# Mutations in a minibinder against a RidA family protein

The target was a RidA family protein from Burkholderiales. Its site comprised strand residues together with neighbouring loops and a short stretch of helix, and the 94-residue minibinder met it with a helix and several strands. All structures and effects reported here were computed by prediction, not measured.

Target sequence: MGNLICSSGIGGKDPADGQLPPDAASQARLAFDNMERLLEAGGATLADVAKLTVYAKDNSVRQAINTEWLRCFPDAADRPARHILIQDLQHGMWLQLEFIALIQKAG

Starting binder, the initial running best: NNNDDDSQSYTATLSIRLADEDEPVVLSKELPNKREVKRFFRALFEELQARGGILEELPPVVFEEDGKAVLINSARYTAPDGTQYIIQVRLVAQ

This is the structural model for those sequences.
Amino acid sequence: MGNLICSSGIGGKDPADGQLPPDAASQARLAFDNMERLLEAGGATLADVAKLTVYAKDNSVRQAINTEWLRCFPDAADRPARHILIQDLQHGMWLQLEFIALIQKAG
Amino acid sequence: NNNDDDSQSYTATLSIRLADEDEPVVLSKELPNKREVKRFFRALFEELQARGGILEELPPVVFEEDGKAVLINSARYTAPDGTQYIIQVRLVAQ
């Protein structure tokens, strides 16, 4: 019944204080960590992600995205699809993630 | 990869139409497990991005139909010549 999920937008806010760090690298790390936390809260893992959409402020964020992408999805044979889009974002945001995940229900 | 659950399969339906027309080209594929769903999405999005146009997505939607989870992922693809297509994936967990 809940075998397929999609997220809303996941930004790089620090869960400790709810603030966006000013730099793109910190926001990228936090966004990917926040995605993992959300997956875990839902009983899923990064391995369950089938597709990741990244909304980026501009192309300068791509290296930070790639760093976290490779950390979170190190096995090239088992990576999700990825699509990076340039889009106007809320004030102070460098990126926002959205995912599609495939959750396996225990019998 | 011994941790895959081979009992969960999926049907992926890819629909492609010109943005100003109603008649899509539709292809369906049975996908036996999660790994094949990942490969399907990778192949699709790699192909679309390789064509050199602009791909704009709508947020995916998930709902239940006839007791099965359904996901819709829609995008507008604008080719380099300006032609616009609506591309939709309908994924059903069987």
């Amino acid at each position: 019944m809940g075998n397929l999920i999609c997220s809303s937008g996941i930004g790089g806010k620090d869960p400790a204080d709810g603030q966006l760090p000013p730099d793109a690298a910190s926001q990228a790390r936090l966004a990917f960590d926040n995605m993992e936390r959300l997956l875990e809260a839902g009983g899923a893992t990064l391995a369950d992600v089938a597709k990741l959409t990244v909304y980026a402020k501009d192309n300068s964020v791509r290296q930070a995205i790639n760093t976290e992408w490779l950390r979170c999805f190190p096995d090239a044979a088992d990576r999700p699809a990825r699509h990076i889009l340039i889009q106007d974002l809320q004030h102070g945001m460098w990126l926002q993630l959205e995912f599609i995940a495939l959750i396996q229900k225990a019998g | 990869n011994n941790n895959d659950d081979d009992s969960q399969s999926y049907t992926a339906t890819l629909s492609i139409r010109l943005a100003d027309e109603d008649e899509p080209v539709v292809l369906s594929k049975e996908l036996p497990n999660k790994r094949e769903v990942k490969r399907f999405f990778r192949a699709l999005f790699e192909e679309l991005q390789a064509r050199g146009g602009i791909l704009e997505e709508l947020p995916p939607v998930v709902f239940e139909e006839d007791g099965k989870a359904v996901l819709i992922n829609s995008a507008r693809y604008t080719a380099p010549d300006g032609t616009q297509y609506i591309i939709q994936v309908r994924l059903v967990a069987q």

## Round 1: F45N

F45N, in the binder's helix, gave a poorer predicted binder and was dropped. The phenylalanine had lain against target K51 and H83. Asparagine kept touching H83 and hydrogen-bonded to it and to the R82 backbone, but left K51, while binder Q49 lost its target contacts. The new bonds apparently did not repay the lost nonpolar surface.

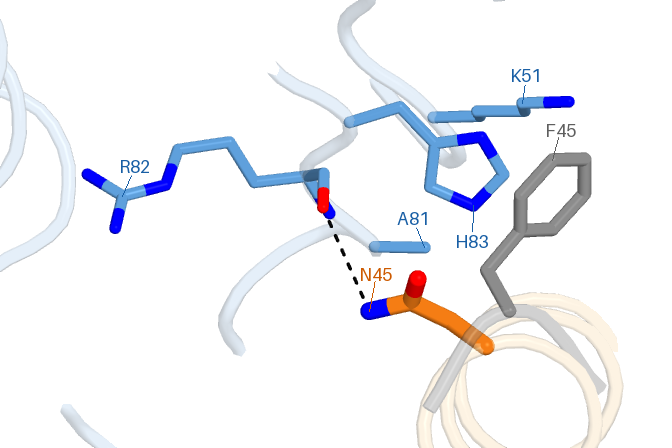
F45N near target K51, R82 and H83, with the old side chain gray, the new one orange and target residues blue. Here and below, any dashes link polar atoms that lie close in one sampled model; the text counts only contacts that most of the models share.

## Round 2: R42H

The helix mutation R42H ranked far worse than the running best. Arginine had hydrogen-bonded to the backbone of target R79 and rested against P80 and A81. Histidine retained only A81, probably because it was too short to reach the loop backbone.

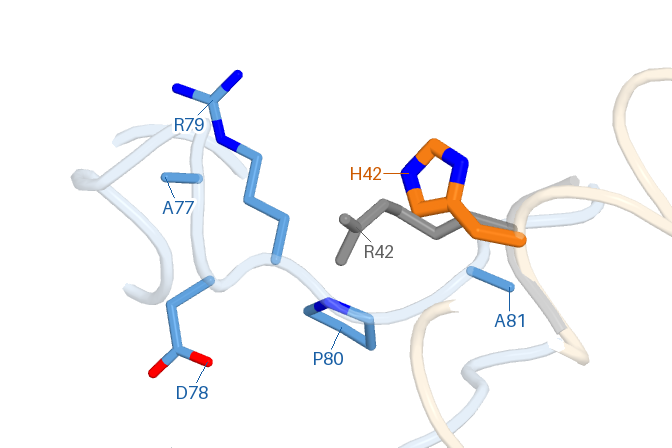
R42H beside target residues A77 to A81.

## Round 3: Q49Y

Q49Y, also in the helix, was predicted to be harmful. Tyrosine preserved the contact with target H83 but not glutamine's hydrogen bond to the R82 backbone. A flexible amide may have suited this strand backbone better than a bulky ring.

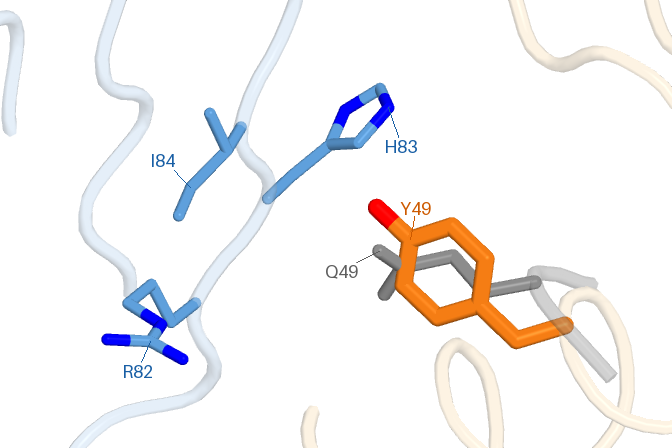
Q49Y with target R82, H83 and I84.

## Round 4: D5G

D5G, in the binder's N-terminal loop, left the ranking about the same and was not retained. Aspartate had only grazed target Q104, and glycine made no lasting contact, so there was probably little to lose.

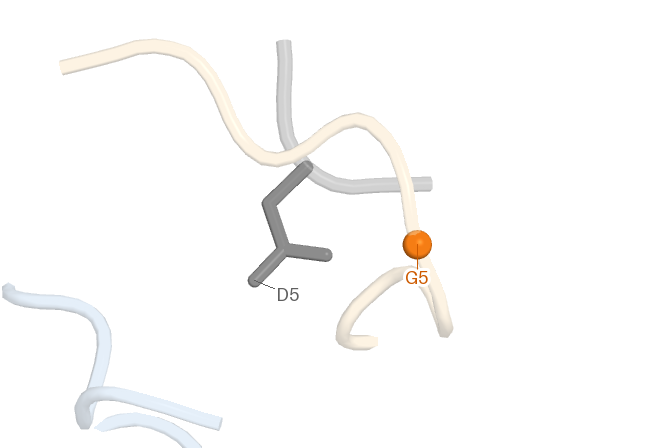
D5G, with the old binder laid onto the new pose and no target residue close enough to draw.

## Round 5: V37A

With V37A in the helix, the design ranked worse. Valine had sat against target L102, which alanine scarcely reached, and binder R42, F45 and V62 each lost some contact. Valine's extra methyl groups likely filled the space beside that leucine.

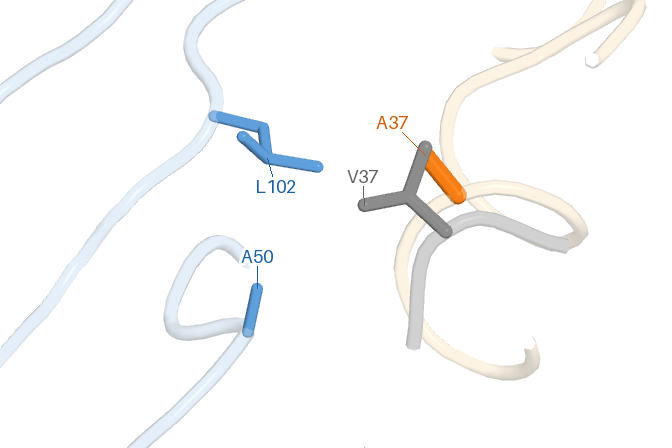
V37A next to target A50 and L102.

## Round 6: L91Q

L91Q, in the binder's last strand, produced a far poorer predicted binder. Leucine had made hydrophobic contact with target L4. The variant could not be placed reliably on the target, so its contacts were unknown, but a polar amide plausibly disrupted this nonpolar patch or the binder's own packing.

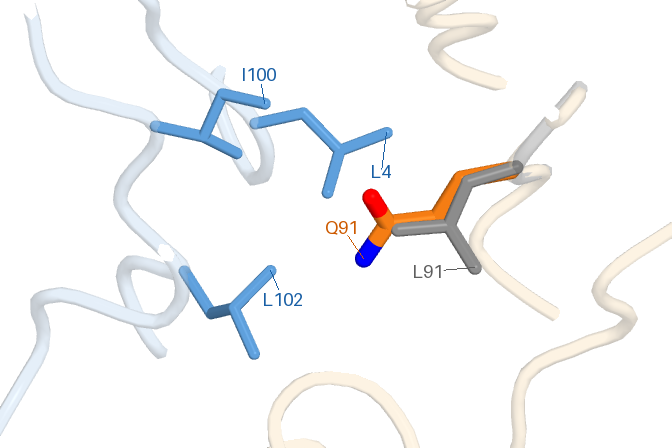
L91Q near target L4, I100 and L102, with the variant laid onto the earlier design's pose.

## Round 7: L71S

The strand mutation L71S was predicted to be very harmful. Leucine had spanned target L4 and I100, whereas the serine variant had no dependable binding pose. A small, polar side chain presumably left these hydrophobic residues poorly covered.

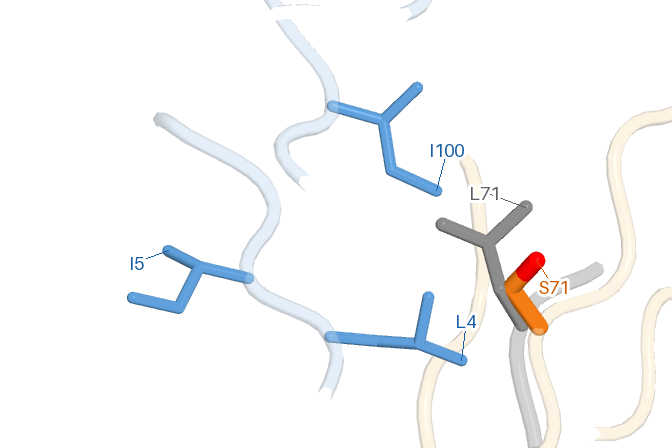
L71S with target L4, I5 and I100.

## Round 8: E56K

E56K, in a binder strand, was predicted to be harmless but brought no gain and was set aside. Glutamate had no persistent target contact, and lysine merely brushed target L85, consistent with a peripheral position that tolerated either charge.

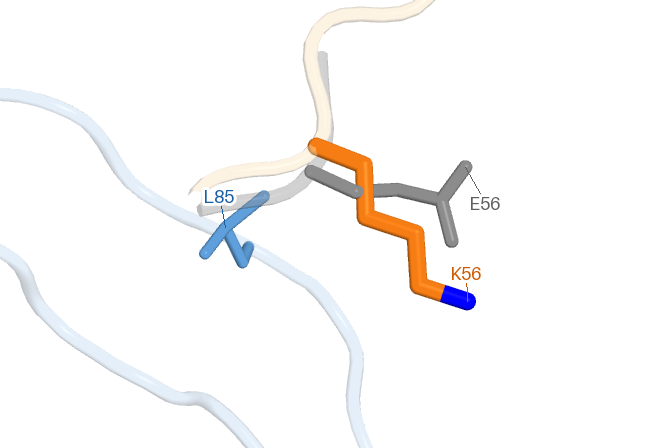
E56K near target L85.

## Round 9: N73E

The strand variant N73E ranked level with the running best and was not adopted. Glutamate kept asparagine's contact with target I100 and added a salt bridge to K51. However, binder Y10, F41 and P60 lost contact with target L4, K51 and I100, respectively, which may have offset the ion pair.

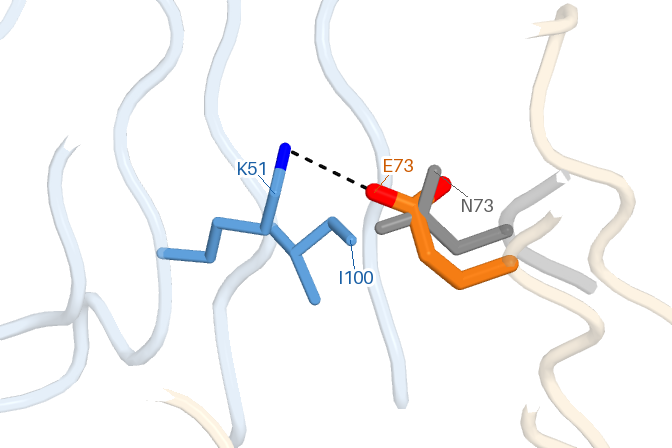
N73E with target K51 and I100.

## Round 10: P60V

P60V, in a binder loop, yielded a better predicted binder and became the running best. Both residues touched target C6 and I100, so the contacts alone did not explain the gain; branched valine may have fitted more closely or relaxed the loop. Among other shifts, binder N73 gained a hydrogen bond to target K51, and binder F45 lost contact with H83.

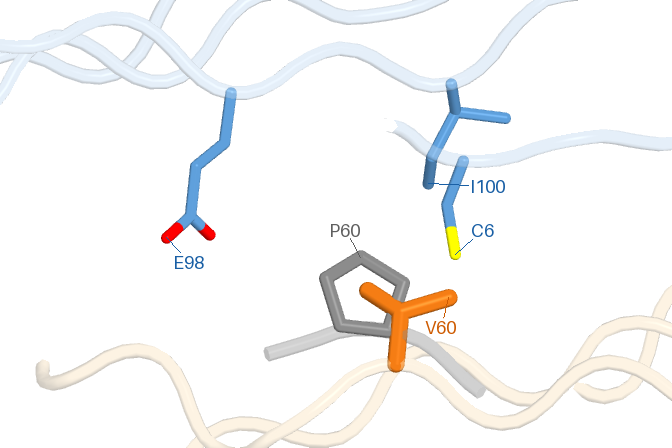
P60V beside target C6, E98 and I100.

## Round 11: K38N

K38N, in the helix, ranked far below the running best, now the P60V design. Lysine had formed a salt bridge with target D78, hydrogen-bonded to the A47 and D78 backbones and lain against A50. Asparagine managed only a bond to the R79 backbone, and binder K34 lost its salt bridge to target D48. This acidic region appeared to require lysine's length and charge.

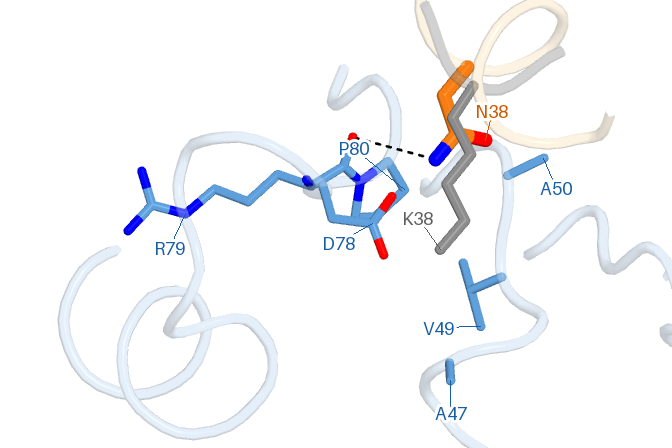
K38N among target A47, A50, D78 and R79.

## Round 12: F45M

The helix mutation F45M was predicted to be helpful and joined P60V in the running best. Phenylalanine had by then touched only target K51; methionine lay against H83 instead, while binder Q49 lost its own H83 contact. A flexible, nonpolar chain may have adapted to the histidine better than a rigid ring.

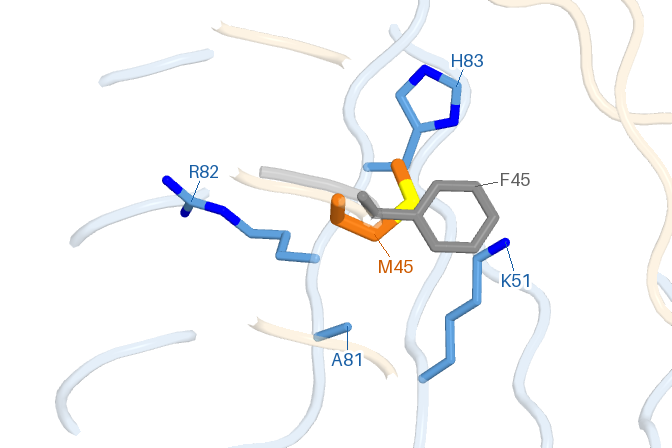
F45M with target K51, A81, R82 and H83.

## Round 13: M45N

M45N ranked far worse, so methionine stayed. As in round 1, asparagine touched target H83 and hydrogen-bonded to it and to the R82 backbone. Binder R42 lost a bond to the target's A77 backbone, and binder E57 no longer rested against H83. Asparagine had now trailed both nonpolar residues, suggesting that hydrophobic bulk mattered more here than hydrogen bonding.

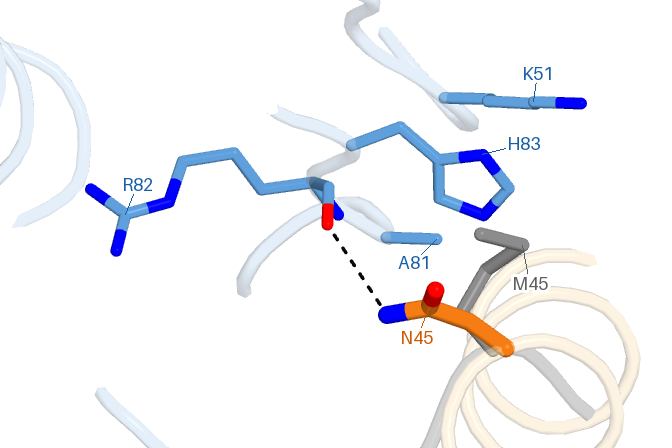
M45N near target K51, A81, R82 and H83.

## Round 14: L55I

L55I, in a binder strand, made little difference to the ranking, and leucine was kept. Both isomers contacted target H83, which seemed indifferent to where the side chain branched.

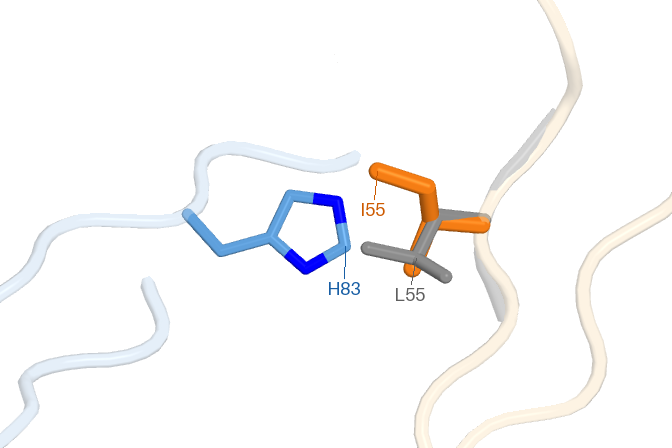
L55I beside target H83.

## Round 15: A69Q

The strand mutation A69Q was predicted to be neutral and was not carried forward. Alanine had touched target L4; glutamine also reached G2 and hydrogen-bonded to the N3 and L4 backbones. Such bonds near a chain end may simply have replaced bonds to water.

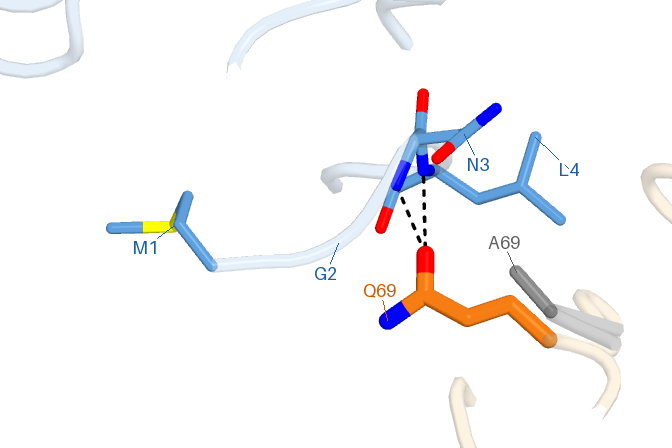
A69Q along target M1, G2, N3 and L4.

## Round 16: E47D

E47D, in the helix, ranked about the same and left the running best unchanged. Neither acidic residue was in sustained contact with the target, so the shorter side chain probably altered little.

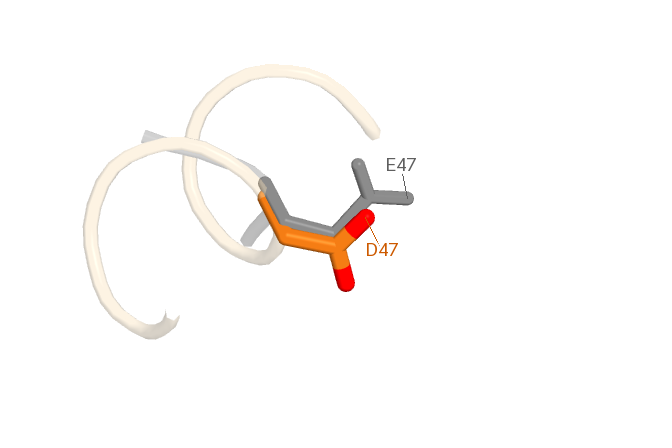
E47D, with no target residue near enough to be shown.

## The overall best design

The best design carried F45M/P60V. It ranked far better than the start, and its interface was predicted with confidence.

Final binder: NNNDDDSQSYTATLSIRLADEDEPVVLSKELPNKREVKRFFRALMEELQARGGILEELPVVVFEEDGKAVLINSARYTAPDGTQYIIQVRLVAQ

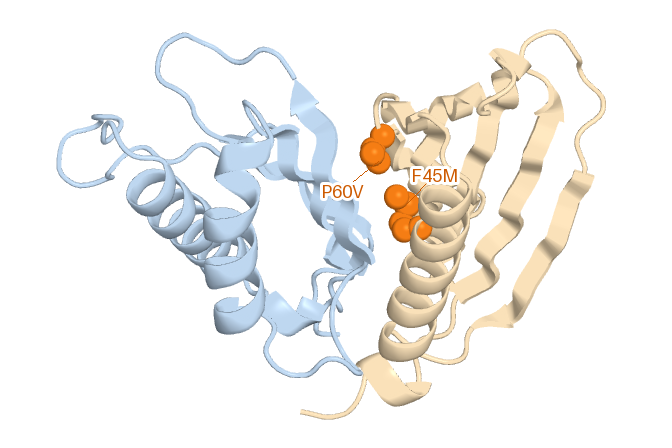
The final complex, with the target pale blue, the binder pale orange and the side chains that differ from the start as orange spheres.

## What the predictions favor

The predictions favor nonpolar cover for target L4, C6, I100 and L102, supplied by binder L71, L91, V37 and V60. Beside target H83, they favor methionine at binder position 45 and either leucine or isoleucine at 55.

Long, basic side chains are preferred at binder positions 38 and 42, where lysine paired with target D78 and arginine reached the loop backbone at A77 and R79. Binder K34 and E57 formed salt bridges with target D48 and K51, but neither was varied. Binder positions 5, 47, 56, 69 and 73 tolerated the mutations tried.

The predictions argue against shortening binder K38, R42 or V37, placing polar residues at 45, 71 or 91, and replacing Q49 with tyrosine. Extra hydrogen bonds or salt bridges did not by themselves make a better predicted binder.